# Designing a minibinder for a Mucilaginibacter PepSY-like protein

The target is a beta-lactamase-inhibitor-like PepSY-like domain-containing protein from Mucilaginibacter, possibly just one domain of it: MKTACLTLLIALLGLNALAQDSLEIKYPKTYKAVYKTVHALPEVKDFLTSAKNSKPVAAINGPNNSWHNYWEVQVGLSNLDMLRTNFHLFVNPKTLRVYYLDEYDDGNGLNFKLITLQQWRKWRSTKAWQKMHKYKNGELVTDTN

The starting design is a 77-residue minibinder: MIILEDFIKILNPSQKLAIRVDGEQYYINSVSDTLEYLKKNGLEELLKYKVIDVPLEPGQAQGDPSIYSVVEIKKID

A model of the two together, with the target as the first chain:
Amino acid sequence: MKTACLTLLIALLGLNALAQDSLEIKYPKTYKAVYKTVHALPEVKDFLTSAKNSKPVAAINGPNNSWHNYWEVQVGLSNLDMLRTNFHLFVNPKTLRVYYLDEYDDGNGLNFKLITLQQWRKWRSTKAWQKMHKYKNGELVTDTN
Amino acid sequence: MIILEDFIKILNPSQKLAIRVDGEQYYINSVSDTLEYLKKNGLEELLKYKVIDVPLEPGQAQGDPSIYSVVEIKKID
Repeated sequence: MKTACLTLLIALLGLNALAQDSLEIKYPKTYKAVYKTVHALPEVKDFLTSAKNSKPVAAINGPNNSWHNYWEVQVGLSNLDMLRTNFHLFVNPKTLRVYYLDEYDDGNGLNFKLITLQQWRKWRSTKAWQKMHKYKNGELVTDTN
Repeated sequence: MIILEDFIKILNPSQKLAIRVDGEQYYINSVSDTLEYLKKNGLEELLKYKVIDVPLEPGQAQGDPSIYSVVEIKKID
């Protein structure tokens, strides 16, 4: 009984380490697909490579009920024993389409909007992509000075 | 490899950042202010520098509770 008790304790410690990835265990196919999709994005590759010495991460948090149960991915840094998100992505778990979460002030306070990856890539290079910006009919307003 | 000009486009425009280059560190109130800040201070050439690291660091100023993404850059060539 004595040797069996020690072996069980070691197995439990190993099991706890595996439980830290419970999302991958619970949704293995979706997790793998989301992981592959996100890590193929040039924006994620560029961030992870550029920040390589600062414990960069693309943290897959799974479905978020505030965002259509799309899978939240936080891309950021963990080198101060905390996750500091540099940008948020959301992935439709069925189509694997990627969205960017725009956190912006439109003059009336903080707002949040999911935009498509194509919209993000287009709009982030425009003069209107500033701290304060707004949307009209789903489009970034570009009539700014 | 990504240059500073392109890297700041993937950050949230309201995010605070610092730019570190050649032992100097410049604090910018928001990502969207970066171009104006660099132009005003005669540092526009830094936009073409490559990003080599992005450490998280607490603010240096007394009473500044912020944690900054410090974008470390280096001249290409």

The site spans the target's helical residues around F47 and S50, strand residues including L77, N86 and E103, and a stretch from W120 to H133. All structures and binding effects here are computed, and only experiments could confirm them.

## 1. Positions 12 and 55

Q: What happens with N to L at binder position 12 and P to L at position 55?

A: The variant is expected to bind about as well, so the starting design stays. Leucine 12 gives up asparagine's hydrogen bond to the target's E103 backbone and only grazes its neighbours, apparently at little cost. Loop position 55 makes scant contact either way.

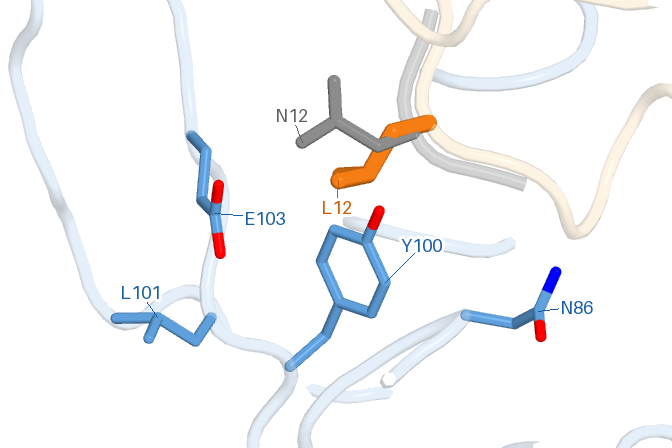
N to L at position 12 near target N86, Y100, L101 and E103, with the old side chain gray, the new one orange and target residues blue. Throughout, dashed lines are the polar contacts of just the one model drawn; only those that persist from model to model count as bonds in the text.

## 2. Positions 15 and 53

Q: How do Q to D at position 15 and D to S at position 53 fare?

A: This is expected to be a much weaker binder, with no reliable docking arrangement. In the starting design, Q15 brushes the target's N86, while D53 hydrogen-bonds to target S50 and S54. Neither swap can be blamed individually.

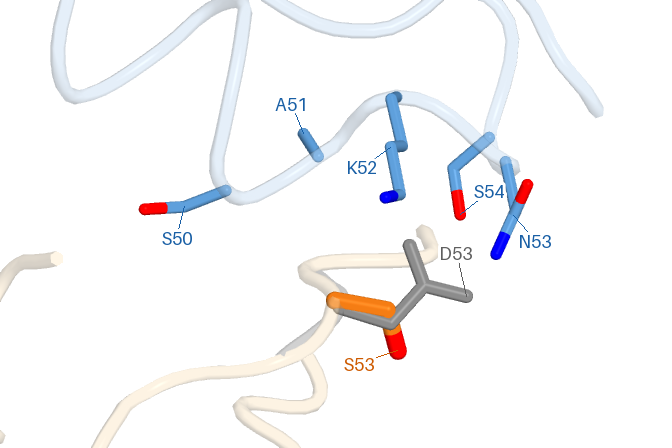
D to S at position 53, overlaid on the earlier pose, near target S50, N53 and S54.

## 3. Positions 9 and 11

Q: What about K to R at position 9 with L to F at position 11?

A: A much weaker binder is expected, and its placement is uncertain. The original K9, in the first helix, rests against target R124 and S125, and L11 against target N86. The bulkier replacements may crowd these spots.

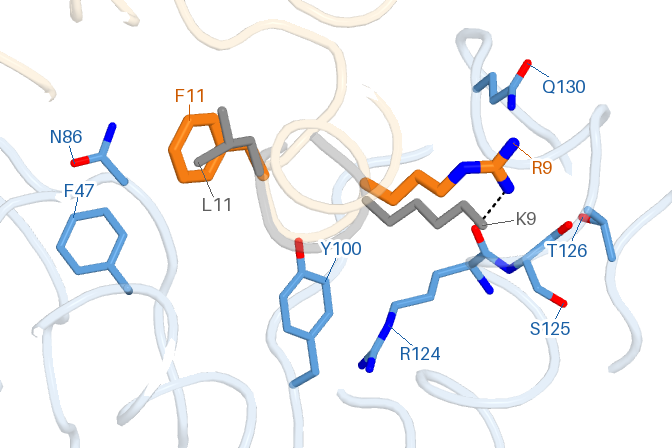
K to R at position 9 and L to F at position 11, near target F47, N86, Y100 and R124.

## 4. Positions 30 and 52

Q: What follows from S to D at position 30 and I to Q at position 52?

A: Expected binding is essentially unchanged, and neither swap is kept. Aspartate 30 turns a glancing contact with target K131 into a salt bridge, but exposed charge pairs often gain little because water competes for them. Position 52 still only skims target S50.

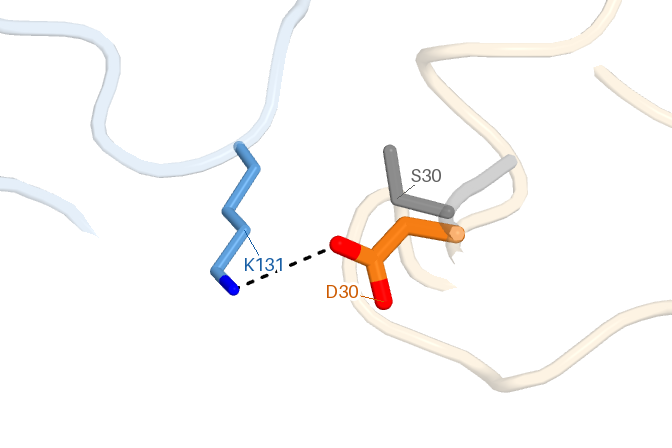
S to D at position 30 beside target K131.

## 5. Positions 13 and 56

Q: What is the effect of P to R at position 13 and L to N at position 56?

A: The variant is expected to be a much stronger binder and becomes the best design so far. Proline 13 lies against target W129 and Q130. Arginine reaches target E103, M132 and H133, hydrogen-bonds to the W129 backbone, and bonds through its own backbone to E103. Unlike proline, it has a backbone NH to donate.

In a binder strand, asparagine 56 retains leucine's packing on target L77, N79 and R84, and adds hydrogen bonds to N79 and the L77 backbone. Both swaps plausibly satisfy polar groups on the target, though their shares cannot be separated.

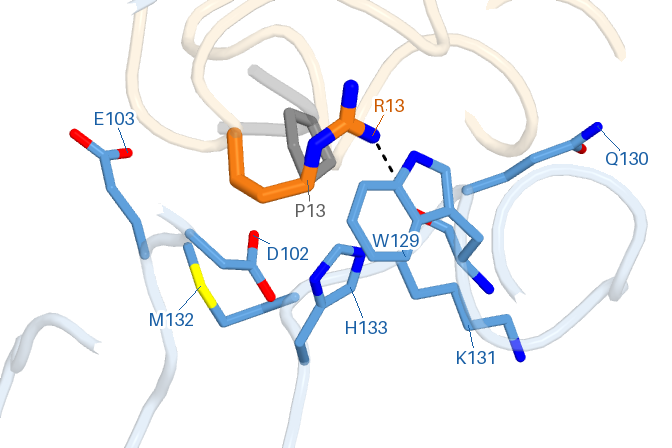
P to R at position 13 among target D102, E103, W129, M132 and H133.

## 6. Positions 31 and 55

Q: How does the design respond to V to H at position 31 and P to H at position 55?

A: It is expected to become a much weaker binder, so both swaps are dropped. Position 31 loses a faint contact with target Q130, while position 55 stays peripheral. Binder D53 loses its hydrogen bond to target S54, but binder R13 gains a salt bridge to target D102. These mixed changes do not explain so large a drop.

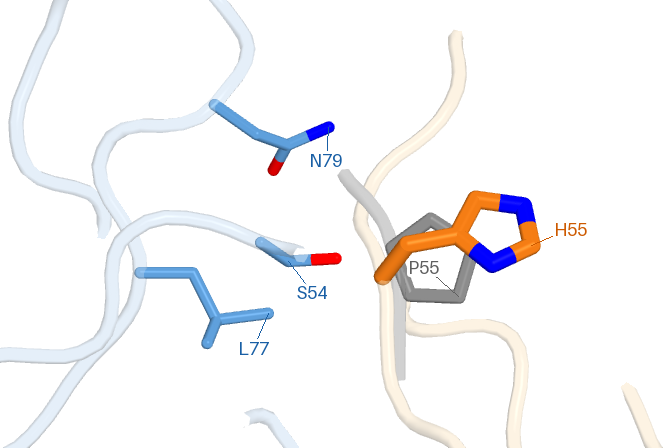
P to H at position 55 near target S54, L77 and N79.

## 7. Positions 9 and 11

Q: Where do K to Y at position 9 and L to N at position 11 lead?

A: The result is expected to be a much weaker binder, with no dependable pose. In the best design so far, K9 lies along target R124, W129 and Q130, and L11 packs on target N86. Both also make backbone hydrogen bonds, which a rigid ring at 9 or a polar group at 11 might disturb.

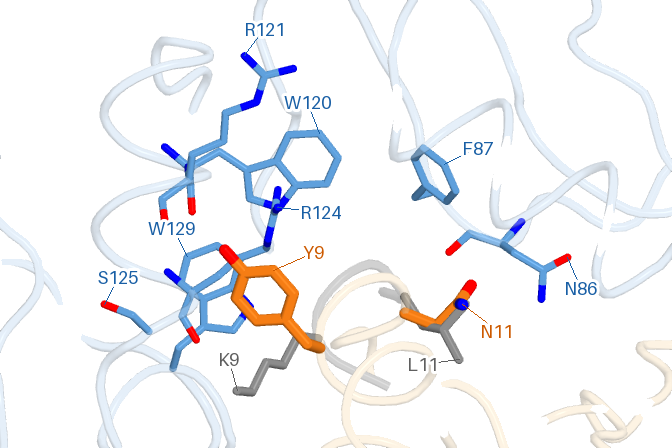
K to Y at position 9 and L to N at position 11, overlaid on the earlier pose, near target N86, R124 and W129.

## 8. Positions 13 and 14

Q: What do R to L at position 13 and S to M at position 14 do?

A: They give what is expected to be a weaker binder and are not kept. Leucine 13 packs on target W129, Q130 and K131, and methionine 14 on target Y104 and L110. However, both positions lose their hydrogen bonds to target E103, suggesting that nonpolar packing does not make up for this polar anchoring.

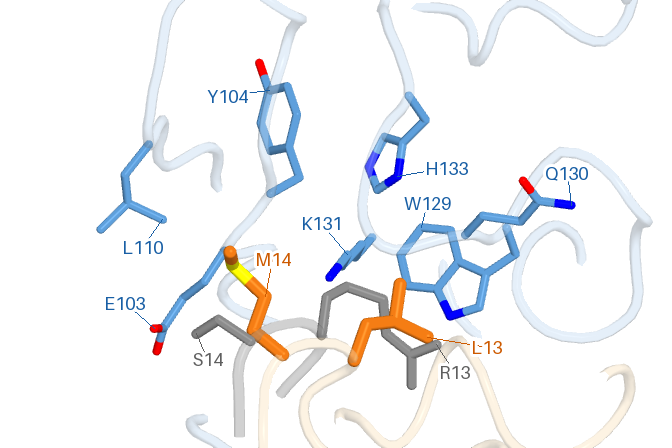
R to L at position 13 and S to M at position 14, near target E103, Y104, L110 and W129.

## 9. Positions 13 and 35

Q: How does R to Y at position 13 work with L to I at position 35?

A: The pair is expected to make a much weaker binder. Tyrosine preserves the hydrogen bonds to target E103 and W129 but no longer packs on E103, while isoleucine 35 settles against target Q130. Binder N12 also loses a bond to the target's N86 backbone. Removing a positive charge near acidic target D102 and E103 may contribute, though the contacts leave the size of the loss unexplained.

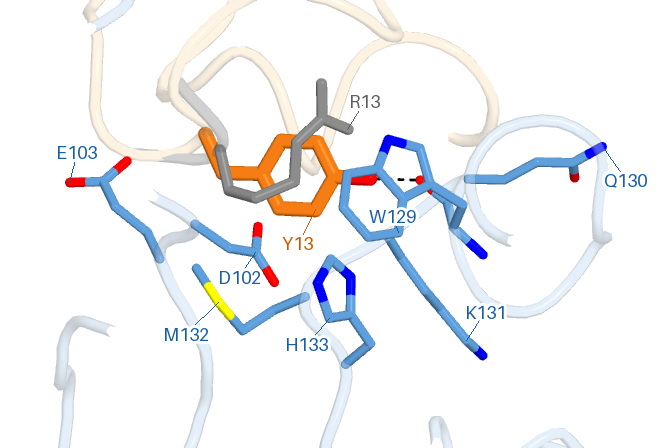
R to Y at position 13 among target D102, E103, W129 and H133.

## 10. Positions 7 and 32

Q: What comes of F to Q at position 7 and S to T at position 32?

A: Expect a much weaker binder, for which no convincing pose emerges. Glutamine removes the aromatic ring that packs on target F47. Serine 32 sits against target K131 and M132, and branched threonine may suit its helix less well. Either swap could be responsible.

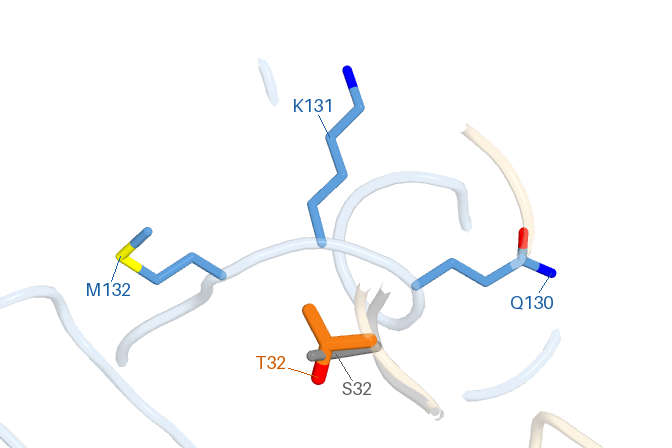
S to T at position 32 near target Q130, K131 and M132.

## 11. Positions 35 and 54

Q: What changes with L to F at position 35 and V to F at position 54?

A: This variant is expected to be a stronger binder, and it becomes the best design so far. Valine at binder position 54 touches target S50 and A51, whereas phenylalanine extends across A51, F47, L77 and N86. The ring seems to cover a largely hydrophobic patch beyond valine's reach. Phenylalanine 35 also packs on target Q130, which leucine only grazes, so both swaps may help.

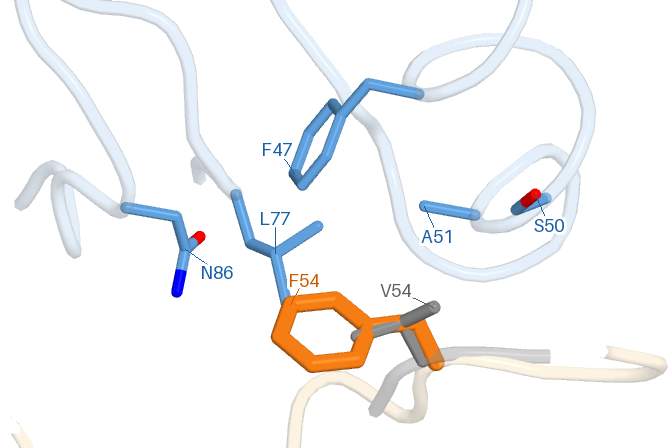
V to F at position 54 among target F47, S50, A51, L77 and N86.

## 12. Positions 9, 10 and 35

Q: What if the swaps are K to V at position 9, I to R at position 10 and F to L at position 35?

A: The variant is expected to be a much weaker binder and cannot be placed reliably. Arginine puts a charge where isoleucine packs against target F87 and W120, a likely mismatch. Valine lacks lysine's reach along target R124 and W129, and leucine removes the ring beside target Q130.

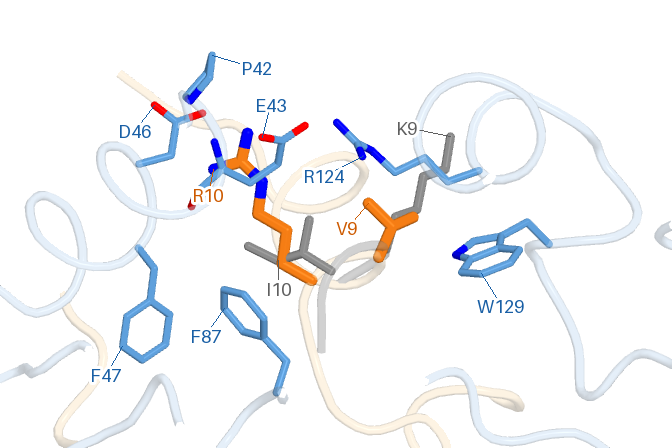
I to R at position 10 and K to V at position 9, overlaid on the earlier pose, near target E43, F87, R124 and W129.

## 13. Positions 10, 12 and 55

Q: How do I to A at position 10, N to Y at position 12 and P to Q at position 55 combine?

A: Together they are expected to make a much weaker binder. Tyrosine 12 spreads over target T85 through H88 and hydrogen-bonds to H88, while position 55 remains marginal. Alanine still touches target F87 and W120 but probably fills that space poorly. Binder L11 and R13 also lose hydrogen bonds to target Y100 and W129, respectively, so tyrosine's wider reach may come with a shifted loop.

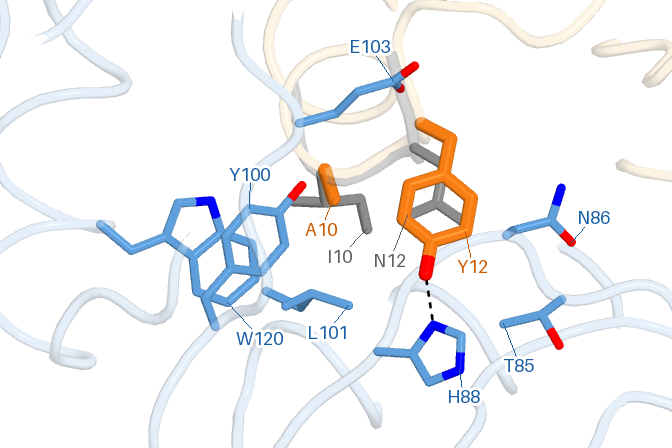
N to Y at position 12 and I to A at position 10, near target N86, H88, Y100 and W120.

## 14. Positions 13 and 56

Q: What happens with R to P at position 13 and N to L at position 56?

A: Restoring these starting residues is expected to give a much weaker binder, without a trustworthy pose. In the best design so far, R13 forms a salt bridge with target D102 and hydrogen bonds with E103, W129 and H133, while N56 just packs on target L77. This points toward arginine as the larger loss, without isolating it.

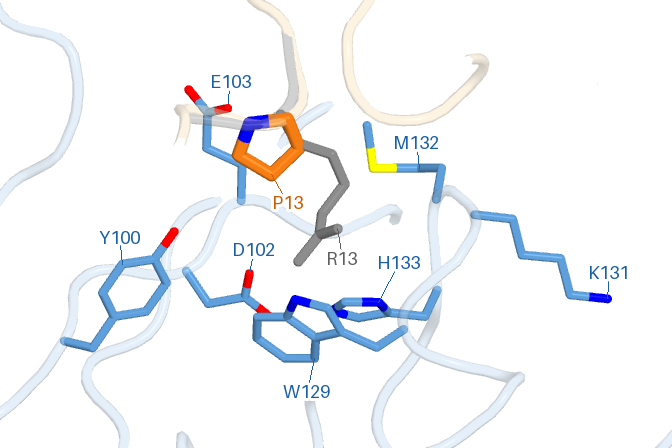
R to P at position 13, overlaid on the earlier pose, near target D102, E103, W129 and H133.

## 15. Positions 9, 32 and 52

Q: How do K to R at position 9, S to R at position 32 and I to V at position 52 perform?

A: The expectation is a much weaker binder. Arginine 9 keeps lysine's hydrogen bonds but packs on target S125 in place of W129. Arginine 32 adds contact with target K131, position 52 stays peripheral, and binder N12 stops packing on target E103. Repulsion from target R124 and K131 is possible, but the contacts offer no clear cause.

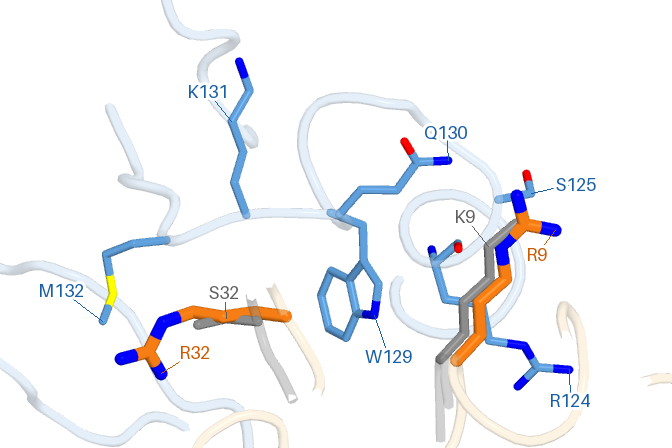
K to R at position 9 and S to R at position 32, near target R124, W129, K131 and M132.

## 16. Positions 25, 53 and 73

Q: What results from Q to N at position 25, D to S at position 53 and I to V at position 73?

A: The variant is expected to be a stronger binder, and all three swaps are kept. Strand positions 25 and 73 have no steady target contact before or after, and position 53 only skims the surface, so contacts do not explain the gain. Serine 53 also appears in variant 2, whose predicted loss may therefore reflect aspartate 15 or the different background.

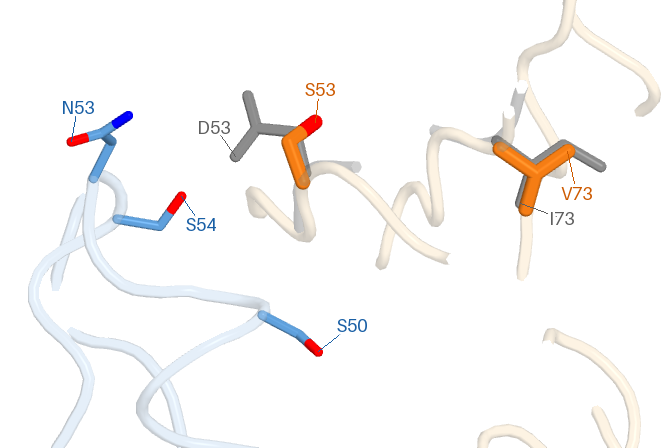
D to S at position 53 and I to V at position 73, with target S50, N53 and S54.

## The resulting design

Variant 16 is the best overall, with this sequence: MIILEDFIKILNRSQKLAIRVDGENYYINSVSDTFEYLKKNGLEELLKYKVISFPNEPGQAQGDPSIYSVVEVKKID

It carries R13, N25, F35, S53, F54, N56 and V73. Its interface is confidently modelled, and it is expected to be a much stronger binder than the starting design.

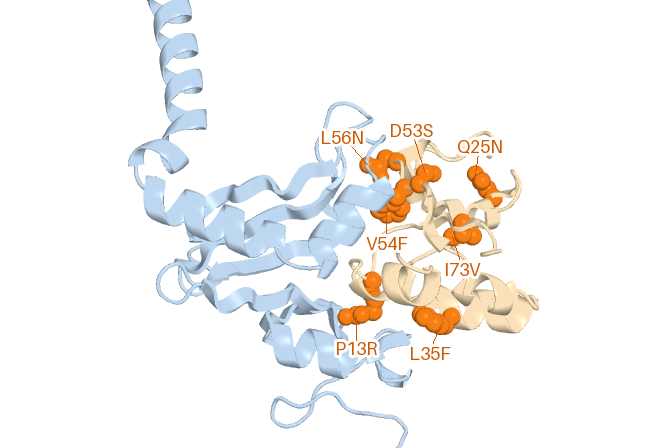
The final complex, with the target pale blue, the binder pale orange and side chains that differ from the start as orange spheres.

## What the target wants

The predictions favor a binder whose loop at positions 11 to 15 hydrogen-bonds to target N86, Y100 and E103. Long, positively charged R13 suits target D102 and H133, and small, polar S14 bonds to E103.

They also favor hydrophobic side chains alongside this loop: binder F7 on target F47, I10 on target F87 and W120, and F54 across target F47, A51 and L77. Binder K9 lies along target R124 and W129, F35 covers target Q130, and N56 offers a compact polar group near target L77 and N79.

Swaps to avoid include replacing K9, L11 or R13, shrinking or charging I10, and removing the ring at position 7, although each is tested only alongside other changes. Extra contacts alone, such as a salt bridge from position 30 or a large ring at position 12, do not ensure stronger predicted binding.